Tuning a minibinder against a THAP4-like beta-barrel

The surface this binder covers is a stretch of beta strands and adjoining loops, where hydrophobic side chains lie among polar and charged ones. It belongs to a THAP4-like heme-binding beta-barrel domain-containing protein from Acidithrix.

Target sequence: MENGAVIEAVCGRFVGRGSGTYPTIADFEYNEITIFSLSKKGFIKYSQGTTSIGDDTPMHQEMGYLRLGADQSVEFLVVQPTGLTEVSVGSVAILGDGSVEISSGCVPMSSPSAKAVRRIERKFTFDSLGLAYWISMATNDVFLSHHLSGVLTRKVSVN

The starting design is a helical minibinder of 68 residues: QETLFRRLARAFVRDVRATGGDEPPFEEFLRRNGVEVSPEEAELANVAFEVLQEFRDDPDELERRLNQ

Here is the predicted structure of the unmutated complex.
């Protein structure tokens, strides 16, 4: 797979803000750090953490792997502390302005104690400026609807 | 063809250079720079504006990133 430009765009440390909405909850905002890092073996590790705006109290974390396949295919594997495991499939595209867009989705698996989630879809857009994302979710009571969005700037090794 | 984040970033560079860096309200930023944002994009655009503030003292750096 010809992945050099994709890896360059995706891998990095991104810091910014996100917001959440859903028909059943109040809107909220958060700070975010997201890291995609390339291992020596060529795996792309994903980690994400969020904190509250006011006092920087931890809110959400998740981790996983992004897998780049043949024919612009991707797999995005994510484990959430809420008890959800995602094995998402999708694709990567290089857009006209040179940005890299990764879209993926799945029906996540829930641990026995987790709230059921019927579907998660993720769209990530990377470039030299940073990362923007748009995440949609479906539950038993809500058809697939927008849930989370974020905008993060790419950081060069920051202390 | 450009993403929303990049369109807003370019508008941000122009706005900071034109106004000397004073932070406007988000709605005024959109209006005076002629940026159209659909209702579906409004939340992401607002978040982008908040994040772009880190470049208010260095619009040249933001432009450099936009141009690679």
């Amino acid at each position: 797979m010809e992945n050099g430009a994709v890896i360059e765009a995706v891998c990095g440390r991104f810091v910014g803000r996100g917001s959440g909405t859903y028909p059943t909850i109040a809107d909220f905002e958060y700070n975010e750090i997201t890291i995609f890092s390339l291992s020596k073996k060529g795996f792309i590790k994903y980690s994400q953490g969020t904190t509250s705006i006011g006092d920087d109290t931890p809110m959400h974390q998740e981790m996983g792997y992004l897998r780049l396949g043949a024919d612009q295919s991707v797999e995005f594997l994510v484990v959430q502390p809420t008890g959800l495991t995602e094995v998402s499939v999708g694709s990567v595209a290089i857009l006209g302005d040179g940005s890299v867009e990764i879209s993926s989705g799945c029906v996540p698996m829930s641990s026995p104690s987790a709230k059921a989630v019927r579907r998660i879809e993720r769209k990530f857009t990377f470039d030299s400026l940073g990362l923007a994302y748009w995440i949609s979710m479906a539950t038993n009571d809500v058809f697939l609807s927008h849930h989370l969005s974020g905008v993060l700037t790419r950081k060069v090794s920051v202390n | 063809q450009e993403t929303l984040f990049r369109r807003l970033a370019r508008a941000f560079v122009r706005d900071v250079r034109a106004t000397g860096g004073d932070e406007p309200p988000f709605e005024e930023f959109l209006r005076r720079n002629g940026v159209e944002v659909s209702p579906e994009e409004a939340e992401l655009a607002n978040v982008a504006f908040e994040v772009l503030q880190e470049f208010r003292d260095d619009p040249d750096e933001l432009e450099r990133r936009l141009n690679q």

Nothing here has been tested at the bench, so every structure and every effect on binding is a model's prediction. Each step makes one change to the running best and is judged against it.

1. What does Val51Tyr do in the binder's third helix, where valine rests against the target's Gly16, Arg17 and Val151? It is predicted to diminish binding sharply, and valine stays. The variant cannot be placed on the target with confidence. A likely reason is that the helix lies too close to the strands here to admit an aromatic ring.

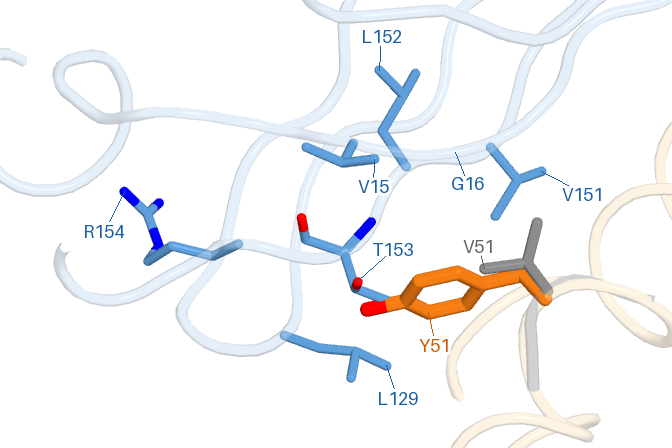
Val51Tyr is laid onto the earlier design's pose, with the old side chain gray, the new one orange, and target residues including Gly16, Val151 and Thr153 blue. Dashes in these pictures mark polar contacts in a single prediction; the description keeps to bonds found in a majority of the models.

2. How does Glu54Ala fare a turn further along, where glutamate hydrogen-bonds to the target's Thr153 and forms a salt bridge with its Lys155? Predicted binding is greatly diminished, so the change is dropped. No reliable bound arrangement emerges. Alanine can make neither interaction, which suggests that the glutamate helps anchor the helix.

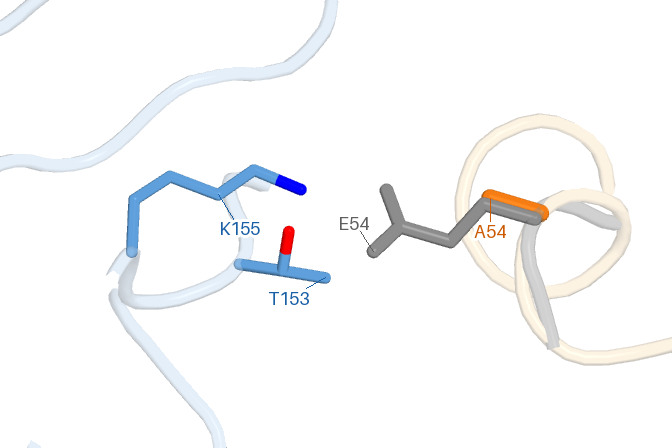
Glu54Ala is overlaid on the earlier pose beside the target's Thr153 and Lys155.

3. What follows from Arg6Gly in the first helix, where arginine pairs with the target's Asp97 and Asp127? The change is predicted to diminish binding and is set aside. Glycine makes no lasting contact with the target, and the cost probably comes from leaving this acidic patch without its positive partner.

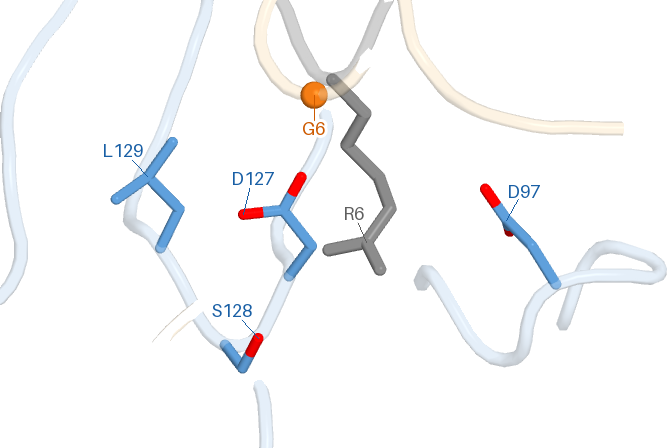
Arg6Gly appears with the target's Asp97, Asp127, Ser128 and Leu129.

4. What about Glu50Gln, at a third-helix glutamate that only grazes the target's Arg17? This is predicted to boost binding, and it becomes the running best. Glutamine lies against Arg17 and hydrogen-bonds to it. An acid might seem the natural partner for arginine, but the glutamate forms no salt bridge, and a neutral amide may be easier to tuck into the interface.

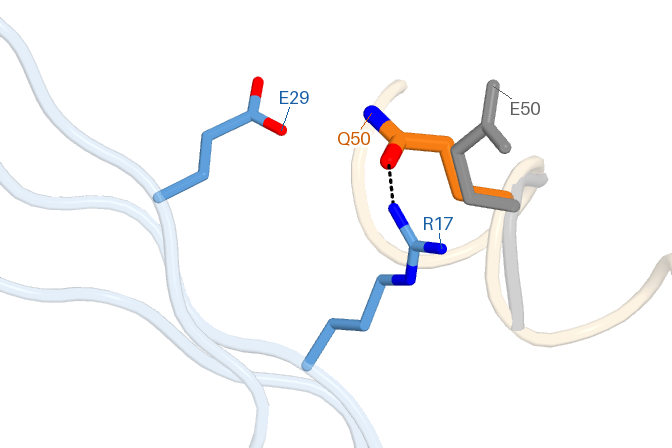
Glu50Gln is shown near the target's Arg17 and Glu29.

5. How does the first helix take Phe5Tyr, whose original ring sits on the target's Leu129 and Val151? Predicted binding is about the same, and phenylalanine stays. Tyrosine keeps those contacts and hydrogen-bonds to the target's Thr153, while the binder's Glu54 loses its own bond to that residue. Other polar contacts come and go, so gains and losses plausibly cancel.

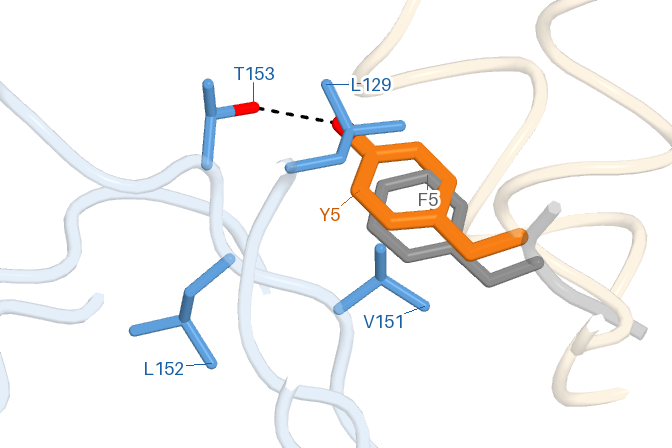
Phe5Tyr is drawn with the target's Leu129, Val151 and Thr153.

6. What happens with Ala48Val, where a third-helix alanine touches the target's Val151? The model predicts diminished binding, so alanine is retained. Valine still meets Val151, but the binder's Glu43 loses its hold on the target's Ser19 and His146. The branched side chain may nudge the helix out of position.

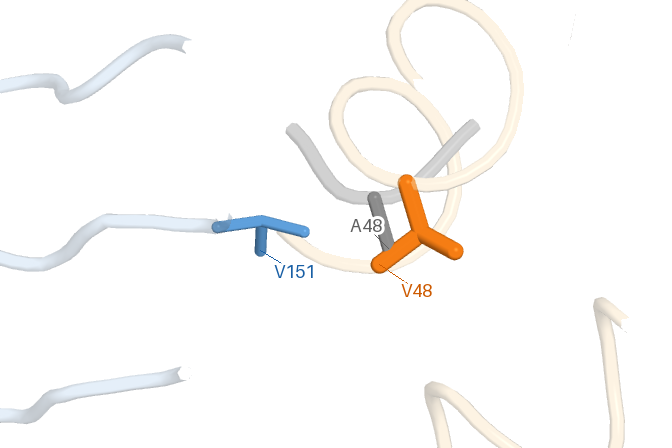
Ala48Val is shown against the target's Val151.

7. What does Val47Leu do next door, where valine contacts the target's Arg17 and Val151? It is predicted to boost binding greatly and is carried forward. Leucine keeps both partners and reaches the target's Gly18, Ser19, Ser149 and Gly150, while the binder's Leu44 shifts from Val151 to the target's Trp134. Glycines leave a shallow hollow on a sheet, which the longer side chain probably fills.

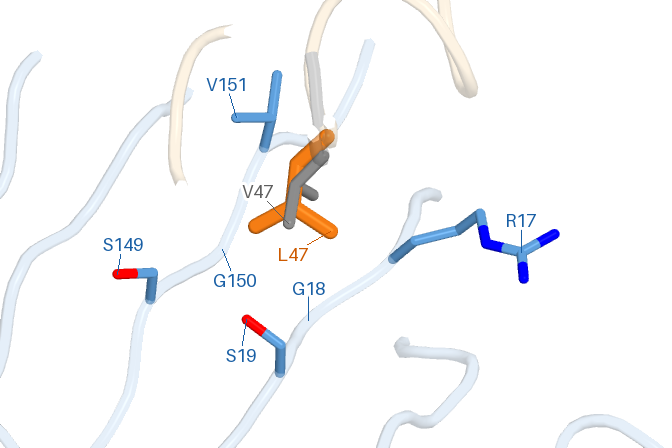
Val47Leu appears with target residues Arg17 to Ser19 and Ser149 to Val151.

8. What comes of Phe55Glu, at a third-helix ring that now only brushes the target's Thr153? Binding is predicted to diminish steeply, and the ring stays. The new glutamate forms a salt bridge with the target's Lys155, while the binder's Glu54 loses its bonds to both Lys155 and Thr153. The neighboring acids appear to compete, displacing a more useful pairing.

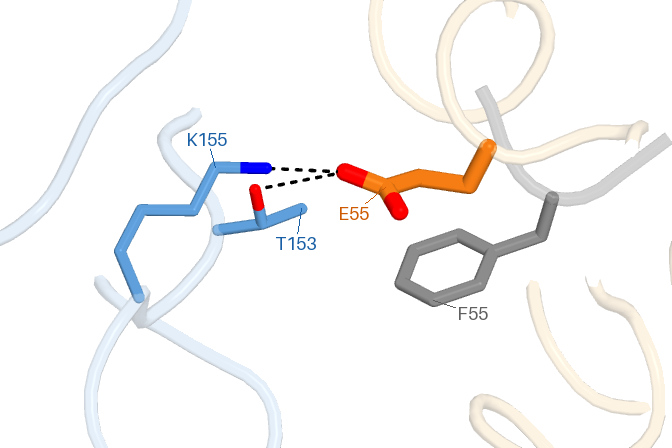
Phe55Glu is drawn beside the target's Thr153 and Lys155.

9. How does Arg65Leu play out in the fourth helix, where arginine hydrogen-bonds to the backbone of the target's Arg154 and, through its own backbone, to the target's Ser128? It is predicted to diminish binding and is not kept. The Ser128 bond survives, but the Arg154 bond goes, and the binder's Val51 and Glu54 lose interactions with the target's Thr153. Arginine's long polar reach likely steadies this edge.

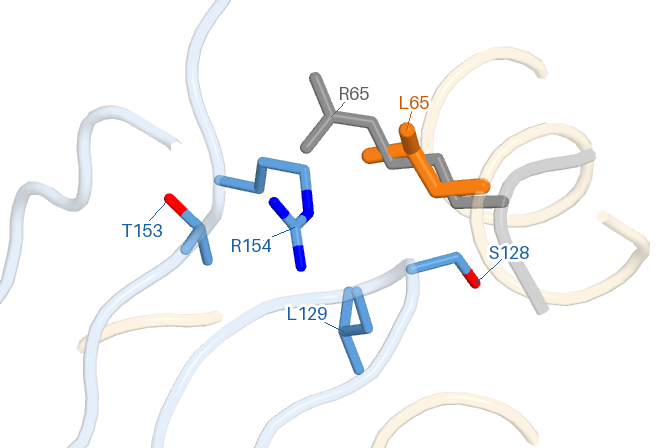
Arg65Leu is shown with the target's Ser128, Leu129, Thr153 and Arg154.

10. What is the effect of Glu40Met, at a third-helix position in faint contact with the target's Trp134? Predicted binding hardly moves, leaving the running best as it is. Methionine also just skims the tryptophan, so the position is probably too peripheral for a hydrophobic side chain to bury much surface.

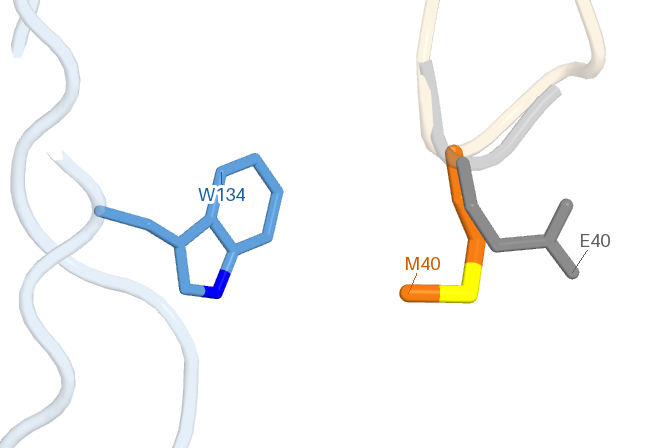
Glu40Met appears near the target's Trp134.

11. What does Phe5Arg bring to the spot where the first helix's phenylalanine covers the target's Leu129 and Val151? A boost in binding is predicted, and arginine joins the running best. It preserves both contacts and hydrogen-bonds to the backbone of the target's Leu131 and Leu152. Its carbon stem seems to stand in for the ring while its tip finds backbone oxygens.

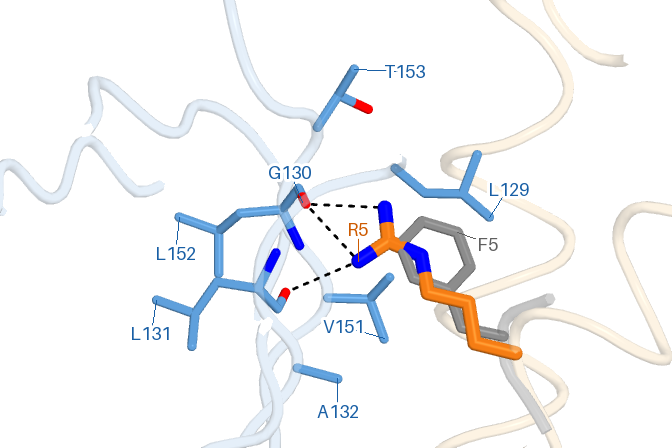
Phe5Arg is drawn among target residues including Leu129, Leu131, Val151 and Leu152.

12. How does Leu66Phe fare, now that this fourth-helix leucine leans on the target's Leu129? The change is predicted to diminish binding severely, so leucine remains. Phenylalanine still touches Leu129, though the binder's Glu2 and Arg6 lose packing against the target's Asp97 and Asp127, respectively. Crowding is possible, but the contacts do not explain so large a drop.

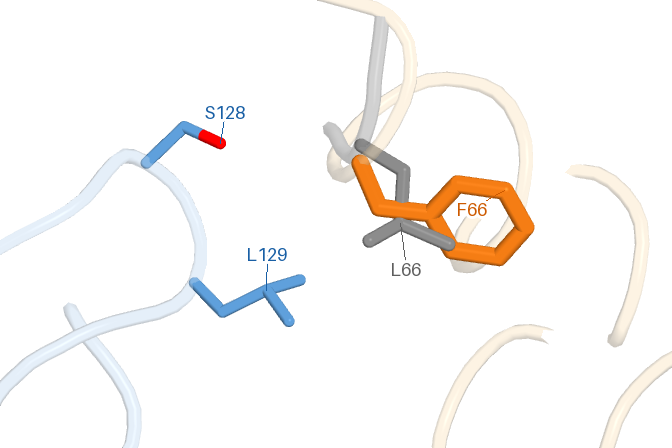
Leu66Phe is shown beside the target's Ser128 and Leu129.

13. What results from Arg6Asn, where the first-helix arginine bridges the target's Asp97 and Asp127 and now hydrogen-bonds to its Ser128? Modelled binding is diminished, and arginine is kept. Asparagine holds the Ser128 bond and touches Asp127, but forms no salt bridge. Although the binder's Arg5 picks up Asp127, this result and the glycine one suggest that position 6 needs both length and positive charge.

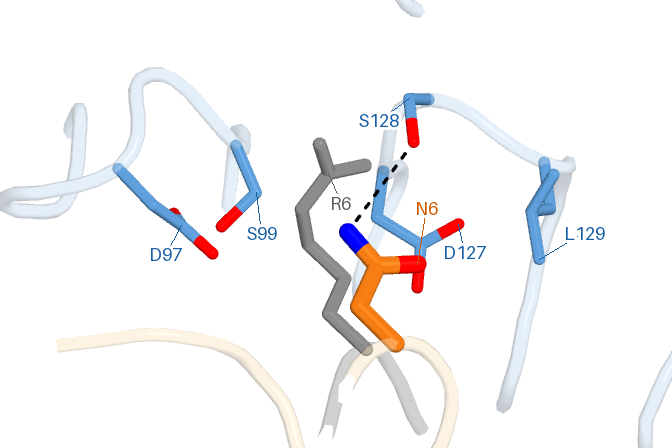
Arg6Asn appears with target residues including Asp97, Asp127 and Ser128.

14. What about Val51Glu, with the third-helix valine currently against the target's Arg17 and Val151? Binding is predicted to stay roughly level, so valine remains. Glutamate contacts the target's Gly16 and Val151 and takes over the hydrogen bond to its Thr153 from the binder's Glu54. That looks like an even trade, and it suggests that tyrosine's trouble here is bulk more than polarity.

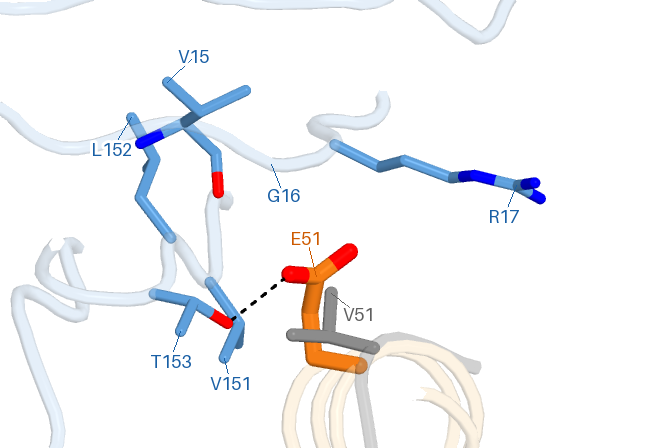
Val51Glu is drawn with target residues including Gly16, Arg17, Val151 and Thr153.

15. What does Glu43Ile do in the third helix, where glutamate hydrogen-bonds to the target's Ser19, His146 and Ser149? The prediction is for essentially unchanged binding, and the running best stands. Isoleucine gives up those bonds and settles against the target's Trp134 and His146. Hydrophobic contact apparently makes up for the lost polar network.

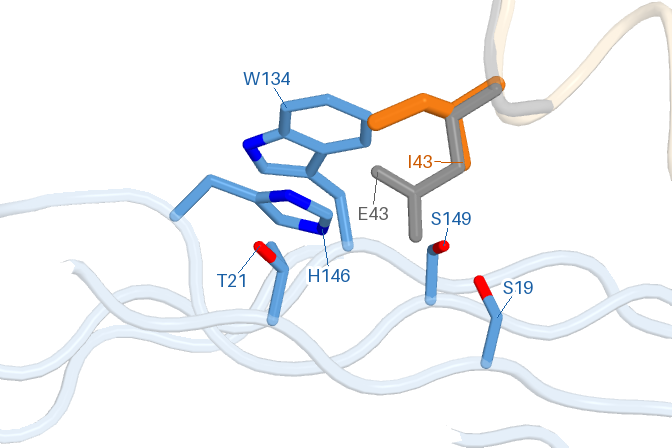
Glu43Ile is shown with the target's Ser19, Trp134, His146 and Ser149.

16. How does Arg5Glu turn out, where arginine lies across the target's Leu129 and Val151 and bonds to the backbone of its Leu131 and Leu152? It is predicted to diminish binding drastically and is discarded. The model finds no trustworthy placement for this variant. Glutamate cannot donate hydrogen bonds to backbone oxygens, and unlike phenylalanine, tyrosine or arginine, it may both cover the patch poorly and be repelled by the target's Asp127.

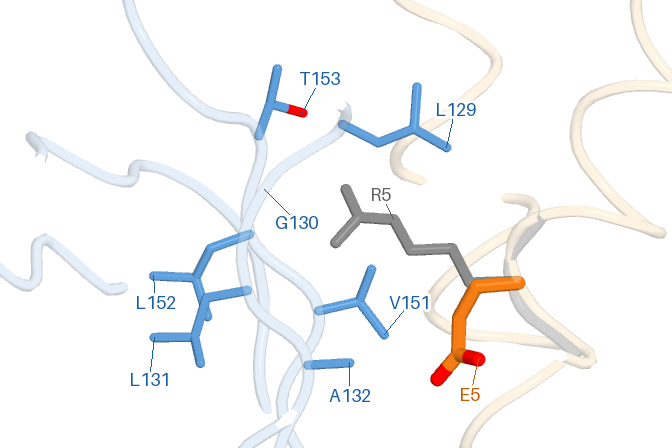
Arg5Glu is superimposed on the earlier pose near the target's Leu129, Leu131, Val151 and Leu152.

17. What happens with Thr3Tyr in the binder's opening loop, where threonine hydrogen-bonds to the target's Asp97 through both backbone and side chain? The change is predicted to diminish binding, so threonine stays. Tyrosine keeps the backbone bond and reaches the target's Thr125, but loses the side-chain bond. The short hydroxyl group seems better placed for the aspartate.

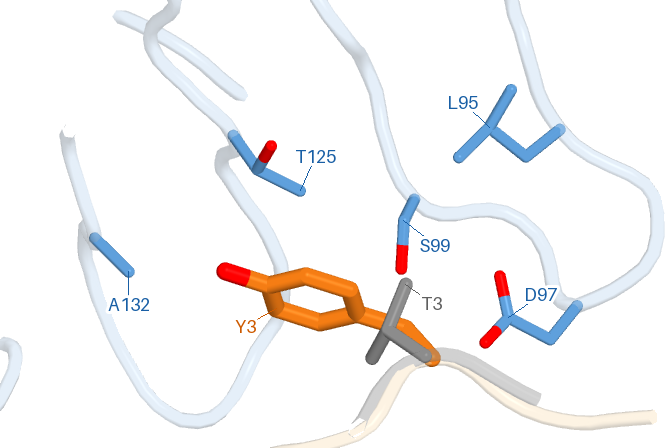
Thr3Tyr appears with target residues including Leu95, Asp97 and Thr125.

The best design overall carries Phe5Arg + Val47Leu + Glu50Gln, which together are predicted to boost binding greatly over the start, with a confidently modelled interface.

Final sequence: QETLRRRLARAFVRDVRATGGDEPPFEEFLRRNGVEVSPEEAELANLAFQVLQEFRDDPDELERRLNQ

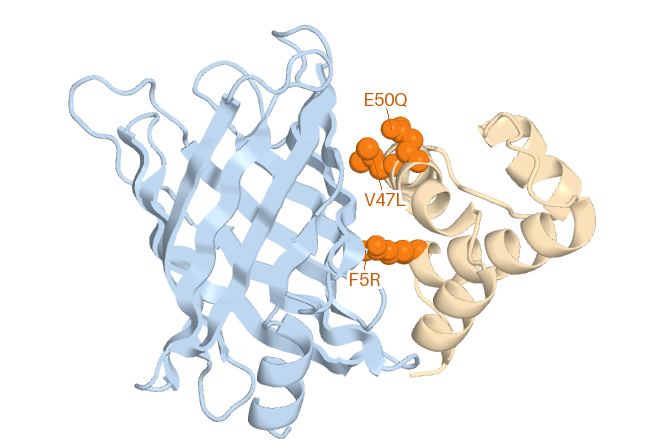
The whole final complex shows the target in pale blue, the binder in pale orange, and the side chains that differ from the start as orange spheres.

Against this target, the predictions favor a helix lying close along the strands around the target's Val151, with side chains sized to the room available. On the binder, that means leucine at 47 to span the glycine-rich stretch, a small alanine at 48, and nothing as bulky as tyrosine at 51. Glutamine at 50 suits the target's Arg17, and glutamate at 54 suits its Lys155. That salt bridge probably matters more than the same glutamate's bond to the target's Thr153, which disappears in steps 5 and 14 at no net cost.

Around this core, the predictions favor arginine at binder position 6 for the target's Asp97 and Asp127, threonine at 3 for Asp97, and arginines at 5 and 65 to reach the target's backbone. Leucine is preferred to phenylalanine at 66, while 40 and 43 tolerate the hydrophobic replacements tried. The changes they disfavor are extra bulk where the fit already seems snug, removal of these polar anchors, and an acid at binder position 5 or 55.